# Mutating an antibody Fv against heat shock protein 15

The target is heat shock protein 15 from Gammaproteobacteria: MSNVSVRLDKWLWAARFFKTRALARSAIQAGKVHYNGQRSKPAKIVEVGALLTIPRGYDRYEVVIDTISDQRRGAAEAQTLYTETEQSVAKREENARARKLNQMYNPHPDQRPDKKQRRDLIKFKQQ

The starting antibody Fv, numbered sequentially along each chain: VH: QVQLQQSGPRLVRPSQTLSLTCAISGDSITNRWRIWSWIRQSPSRGLEWLGRTYYRTRWKDDYAVSVKSRITVNPDTSRNQFTLQLNSVTPEDTALYYCARSSIGGSSGIYSFDYWGQGTLVTVSS VL: QSALTQPASVSGSPGQSITISCTGTSSDVDSLYFVSWYQQHPDKAPKVLLYEVSKRPSGVSSRFSGSKSGNTASLTISGLQAEDQADYHCSSLGSGGTLVFGGGTKLTVL

Computed backbone of the complex, before any changes:
Amino acid sequence: MSNVSVRLDKWLWAARFFKTRALARSAIQAGKVHYNGQRSKPAKIVEVGALLTIPRGYDRYEVVIDTISDQRRGAAEAQTLYTETEQSVAKREENARARKLNQMYNPHPDQRPDKKQRRDLIKFKQQ
Amino acid sequence: QVQLQQSGPRLVRPSQTLSLTCAISGDSITNRWRIWSWIRQSPSRGLEWLGRTYYRTRWKDDYAVSVKSRITVNPDTSRNQFTLQLNSVTPEDTALYYCARSSIGGSSGIYSFDYWGQGTLVTVSS
Amino acid sequence: QSALTQPASVSGSPGQSITISCTGTSSDVDSLYFVSWYQQHPDKAPKVLLYEVSKRPSGVSSRFSGSKSGNTASLTISGLQAEDQADYHCSSLGSGGTLVFGGGTKLTVL
């Protein structure tokens, strides 16, 4: 019986998209998290099959809820709670490639590649 | 090209189990972005989604509330097919049954049924 | 009772535009975010025309378009042709991650 009701903010925390529930709640209230294509509220009770769009670092994740849980466990177990969509995986990989090229030509002012990182970038570019 | 081929008996007696098979070609039943469903159609209820099975790190299933106590959808990875079992059937279960594919992302979208089997008319009568 | 309501029938003449509605029951959230539309000719399986309200799969004519407003999604067929005479079904995501269909609409081309 899947009668457990779990709030969106708690589910996002349990799935390890945010380090704390407060951060999850803040992102939802700021409109950075979408539930089935729309802004939502932290108290929204999540359902299996719902589509979430979630900011994470430089990327936006698009995931379908597979399992309802209020338990925050290890990273491997958290990943079983959802499936990232095919388009989301493809877009993240494309963005990662673009960022790698930008860092080689225009490193962020506060972060410069070290010697190993520069060798790796040169090898990638020469491919 | 993806193709769904259905098979199974067309006449079932009341109280017995309806069992149908959907064989998949041109795709893999374990593709993590695919969802495999059974849908039926009758004059009185139109199209009615019954349930689905799909593979993640393990097999998962979801069933419509109206049939949840009587339905099982089973994958068979060795034959690249999935089955419908509906227990304790009544004449109300007489319908044209379809298997269908949907996805979670990609060019075919989310939750649309882009490939359908040919349909199997199952009659439940004594 | 279907959670998605469609008119039982609509009709139009060749060359005209017609619209088929699909209305959800919820007032709190737009349950129609994942609306799909299917065309079904007699003795054939349904064929997807639109997904995610308005997106058209490859090979589907641009005469088919979709929209939504509030809790109602619409399929519009422009330049109506004789072969458009068929049944039309909408579907969407229901509660608990289930899927639901509308009751269907019979389109007659006069």

All structures and binding effects here are computed predictions, and experiments might tell a different story.

## The heavy-chain CDR3 loop

The first round tries heavy-chain Ser112Pro, at a serine with no lasting target contact. It is predicted to be severely damaging, and the complex cannot be modelled reliably. Proline restricts the backbone, so it may distort the loop that positions nearby contact residues.

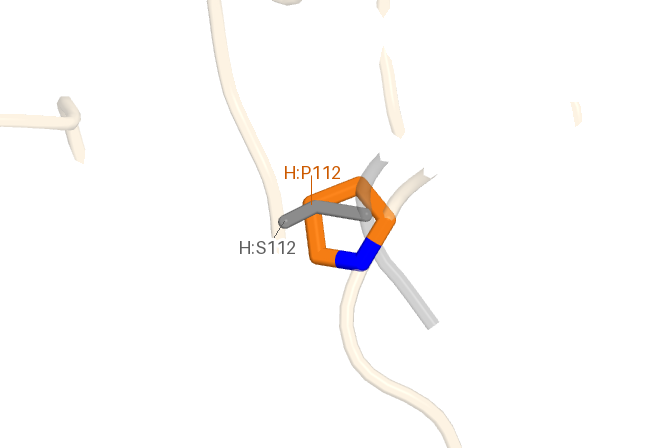
Heavy-chain Ser112Pro, with the old side chain gray and the new one orange; target residues, blue in close-ups, are too distant to appear here. Each close-up shows one of several predicted models, with close polar atoms joined by dashes; a bond that most other predictions lack is treated as absent in the text.

Round 2 makes heavy-chain Gly105Tyr, where the glycine brushes target Thr85, Glu86 and Gln87. The variant ranks far lower than the parent sequence, the best design so far. No dependable binding arrangement emerges, perhaps because a ring cannot fit so close to the target.

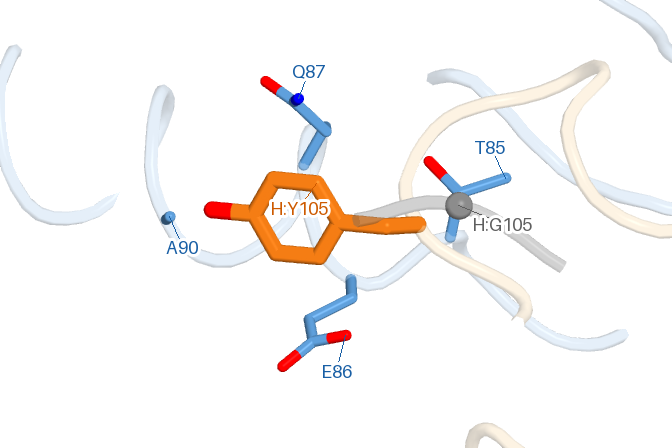
Heavy-chain Gly105Tyr overlaid on the parent pose, near target Thr85, Glu86 and Gln87.

Heavy-chain Ile104Val, in round 3, shortens a residue that rests against target Val64 and Thr83 and shares a backbone hydrogen bond with Glu86. Predicted binding is greatly reduced. The antibody's placement becomes uncertain; valine may be too short to fill this spot.

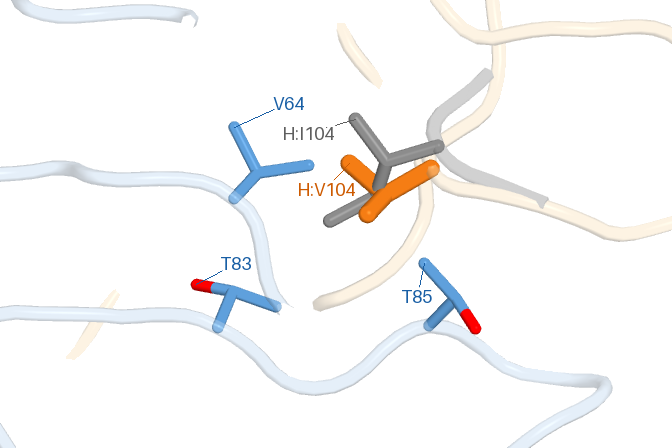
Heavy-chain Ile104Val beside target Val64, Thr83 and Thr85.

Round 4 changes the same isoleucine with heavy-chain Ile104Leu. This is predicted to be advantageous and enters the parent sequence. Leucine keeps the Thr83 contact and Glu86 backbone bond, though Val64 packing drops away. Its different branching may fit more comfortably, but the contacts alone do not explain the gain.

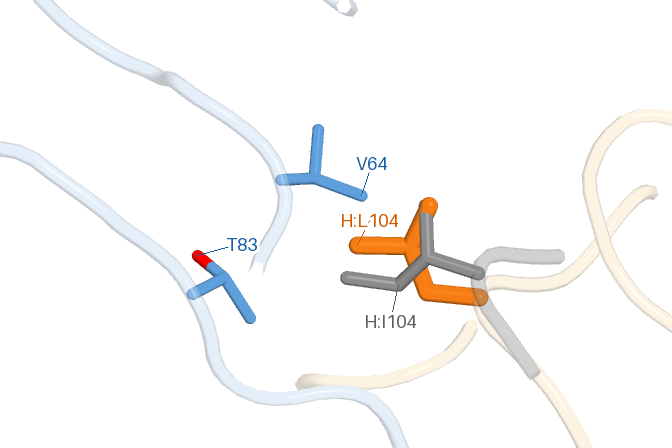
Heavy-chain Ile104Leu beside target Val64 and Thr83.

In round 5, heavy-chain Gly105Arg replaces the glycine, which now grazes target Glu86 and Gln87. It is predicted to be very harmful, leaving no trustworthy model of the complex. Since tyrosine fares similarly, this position probably needs glycine's small size or backbone freedom.

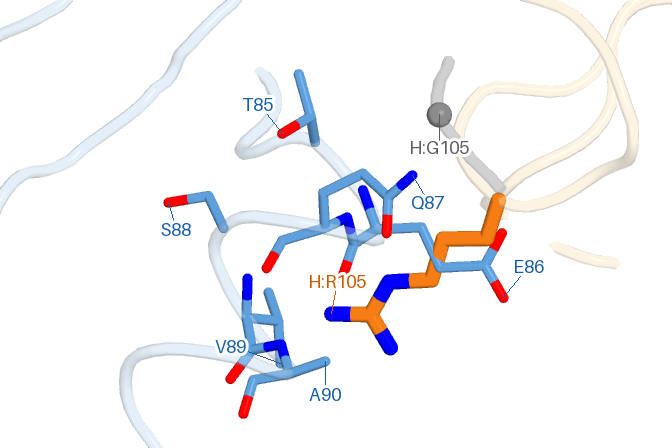
Heavy-chain Gly105Arg overlaid on the parent pose, along target Thr85 through Ala90.

Round 6 pairs heavy-chain Leu104His with light-chain Leu93Tyr. The first leucine meets target Thr83 and the Glu86 backbone, while the second skims Gly49. The pair ranks far lower, and its position on the target is unresolved. A polar ring at 104 or extra bulk at 93 could be responsible.

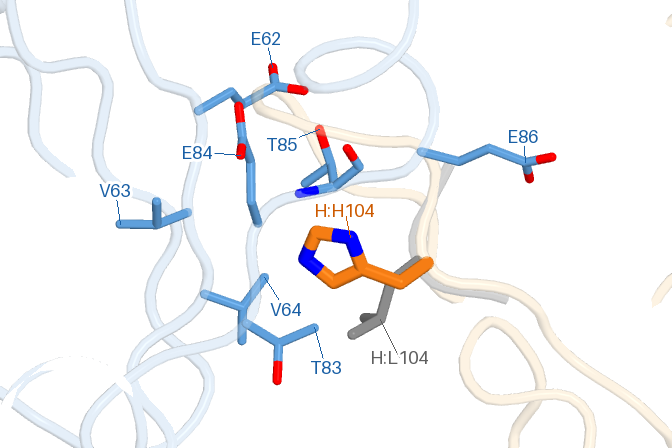
Heavy-chain Leu104His overlaid on the parent pose, near target Val64, Thr83 and Glu86.

Heavy-chain Ile110Arg, in round 7, alters a side chain lying against target Leu51. Predicted binding is reduced. Arginine touches Val64 instead, suggesting that a flexible, charged chain is a poor exchange for the hydrophobic contact with Leu51.

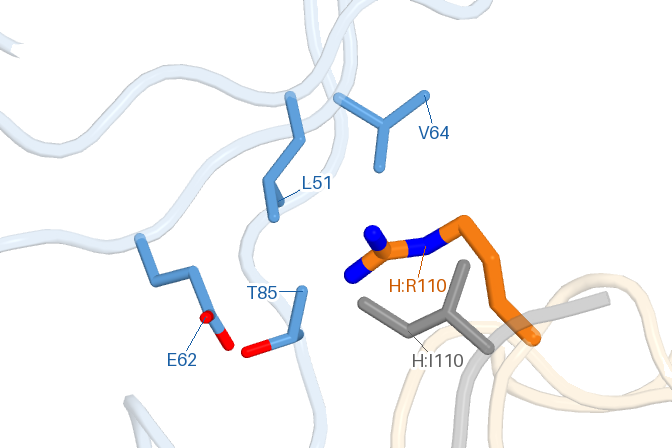
Heavy-chain Ile110Arg among target Leu51, Glu62, Val64 and Thr85.

## The CDR1 loops of both chains

Round 8 tests heavy-chain Trp33Val. The tryptophan hydrogen-bonds to the backbone of target Glu84 and covers Thr85, Glu86 and Val89. The mutation is predicted to be highly damaging, and no convincing pose remains. Valine offers neither a broad ring nor a side-chain hydrogen-bond donor, which likely explains the loss.

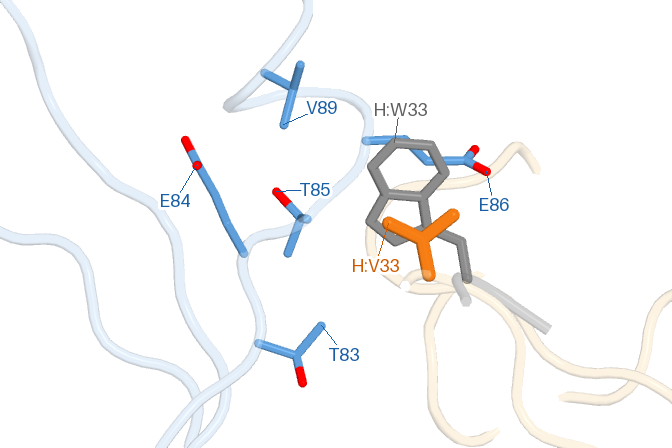
Heavy-chain Trp33Val facing target Glu84, Thr85, Glu86 and Val89.

Round 9 combines light-chain Asp30Pro and Tyr33His. The aspartate touches target Tyr35 and forms a salt bridge with Lys44; the tyrosine lies across Asn36, Gly37 and Leu51. This variant ranks much lower. Proline touches Glu47 instead and histidine keeps only Asn36, although heavy-chain Arg56 gains a salt bridge to target Asp66. Losing the Lys44 charge pair may matter, but the mutations' effects cannot be separated.

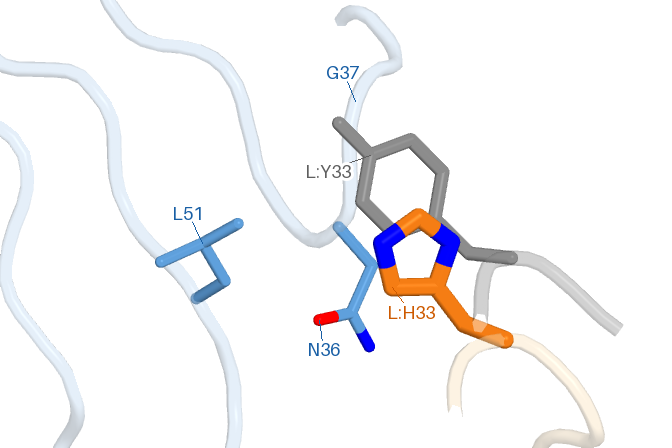
Light-chain Tyr33His beside target Asn36, Gly37 and Leu51.

Round 10 replaces the same tyrosine through light-chain Tyr33Thr, adding light-chain Leu99Met at a site without persistent target contact. Predicted binding is improved, and both join the parent sequence. Threonine sits against target Asn36 and hydrogen-bonds to its backbone, while methionine makes no lasting contact either. The new bond is a plausible cause, though methionine could help indirectly.

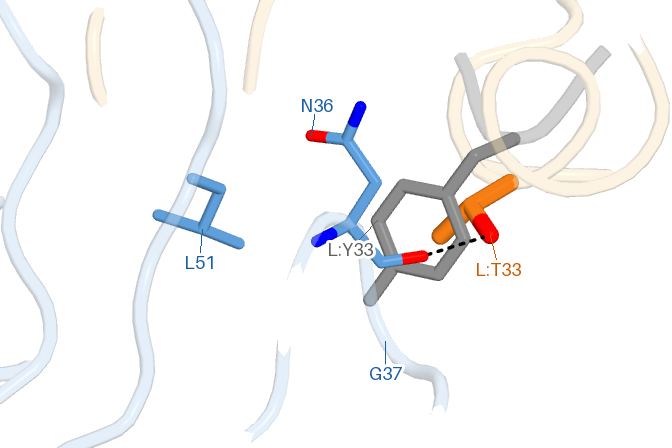
Light-chain Tyr33Thr beside target Asn36, Gly37 and Leu51.

## Heavy-chain contacts and the light-chain loops

Round 11 brings heavy-chain Ile110Leu and light-chain Gly97His. The isoleucine contacts target Leu51, and the glycine shares a backbone hydrogen bond with Val48. Predicted binding is essentially unchanged, so the parent sequence stays. Leucine preserves the Leu51 contact, and histidine leans on Val48 without the bond. Heavy-chain Lys60 loses target Asp66 and Thr67, and light-chain Gly96 loses its bond to Glu47. New packing may offset these losses.

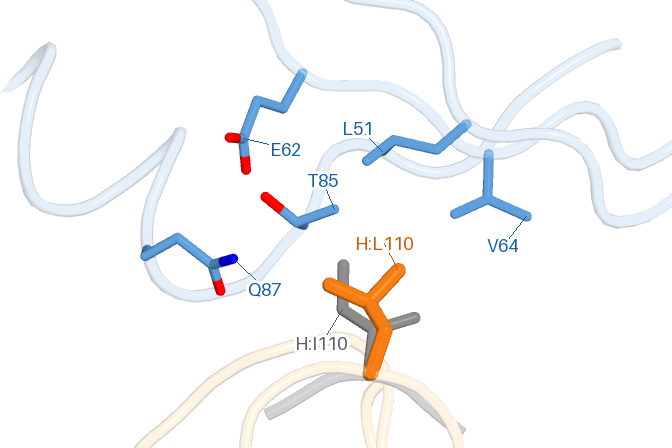
Heavy-chain Ile110Leu near target Leu51, Glu62 and Val64.

In round 12, heavy-chain Trp33Tyr accompanies light-chain Leu93Ile. The tryptophan holds the target's Glu84 backbone, Thr85, Glu86 and Val89; the leucine lightly contacts Asn36, Gly49 and Ala50. Together they are predicted to be harmful. Tyrosine retains only Thr85 and Glu86, and isoleucine settles against Gly49. Elsewhere, heavy-chain Tyr111 loses its Gly49 packing, light-chain Asp30 its Lys44 bridge, and light-chain Thr33 its Asn36 packing. Either the smaller ring or a shift around position 93 could account for the drop.

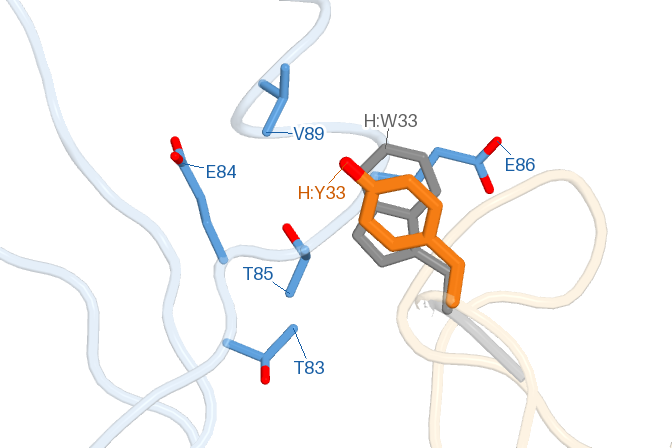
Heavy-chain Trp33Tyr facing target Glu84, Thr85, Glu86 and Val89.

Round 13 makes heavy-chain Leu104Tyr and light-chain Val29Tyr. In the current parent sequence, the leucine reaches target Val64 as well as Thr83 and the Glu86 backbone, while the valine just grazes Gln38. Predicted binding is sharply reduced. Tyr104 keeps those contacts and adds a hydrogen bond to Asp66, and Tyr29 meets Glu47. However, heavy-chain Lys60 lets go of Asp66 and Thr67, and light-chain Gly96 of Glu47. Round 11 tolerates those same losses, so the contacts leave this result unexplained; strain from the larger rings is one possibility.

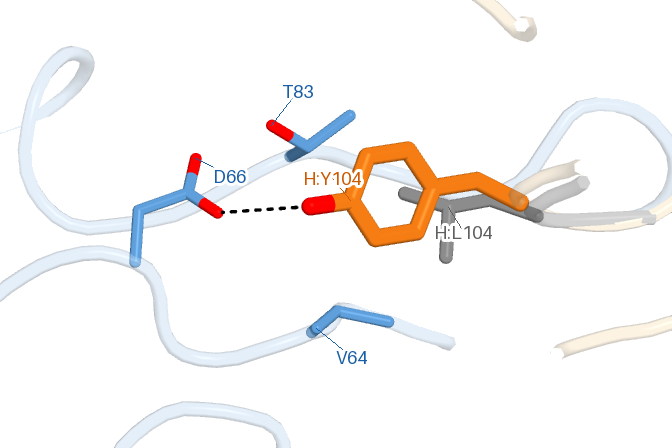
Heavy-chain Leu104Tyr beside target Val64, Asp66 and Thr83.

## The heavy-chain CDR2 loop

Round 14 introduces heavy-chain Arg56His and Lys60Tyr. Both original residues rest against target Asp66. The arginine also forms a salt bridge with it and touches and hydrogen-bonds to Thr83, while the lysine bonds to Thr67. The variant ranks lower. Histidine keeps only the Thr83 interactions, tyrosine contacts Asp66 and bonds to the Thr80 backbone, and heavy-chain Tyr54 gains a bond to Asp66. These neutral interactions probably cannot replace positive charge beside an acidic residue.

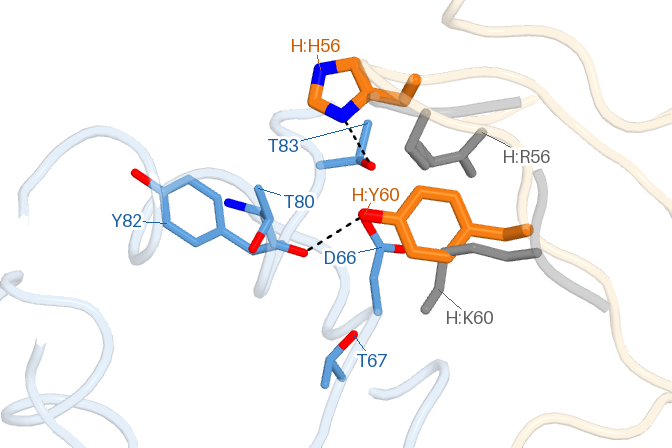
Heavy-chain Arg56His and Lys60Tyr near target Asp66, Thr67, Thr80 and Thr83.

## The whole interface

The best design carries heavy-chain Ile104Leu with light-chain Tyr33Thr and Leu99Met: VH: QVQLQQSGPRLVRPSQTLSLTCAISGDSITNRWRIWSWIRQSPSRGLEWLGRTYYRTRWKDDYAVSVKSRITVNPDTSRNQFTLQLNSVTPEDTALYYCARSSLGGSSGIYSFDYWGQGTLVTVSS VL: QSALTQPASVSGSPGQSITISCTGTSSDVDSLTFVSWYQQHPDKAPKVLLYEVSKRPSGVSSRFSGSKSGNTASLTISGLQAEDQADYHCSSLGSGGTMVFGGGTKLTVL

It ranks far higher than the starting antibody, and its interface is predicted with moderate confidence.

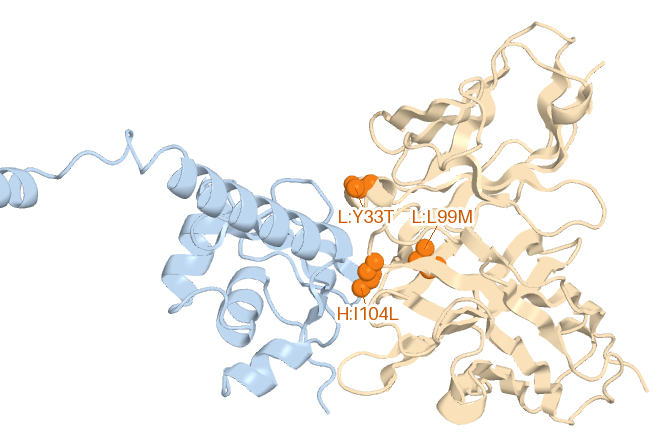
The final complex, with the target pale blue, the binder pale orange and side chains that differ from the start as orange spheres.

On the heavy chain, the predictions favor tryptophan at 33, spanning target Glu84 to Val89, and leucine at 104, against Val64 and Thr83. They prefer glycine at 105, an aliphatic side chain at 110 for Leu51, and the positive pair Arg56 and Lys60 near Asp66. Heavy-chain Arg34 and Tyr111 also engage target Glu86 and Gly49, respectively, though neither is varied.

On the light chain, the favored design places Asp30 against target Lys44, a small polar threonine at 33 against Asn36 (tested only alongside Met99), and Phe34 over Asn36 and Leu51. The backbones of light-chain Gly96 and Gly97 bond to target Glu47 and Val48.

The predictions argue against heavy-chain proline at 112, bulk at 105, valine at 33 or 104, and arginine at 110. Rings at 104 also look unfavorable, though they appear only in paired mutations. This target seems to reward side chains of well-matched size and chemistry more than extra contacts.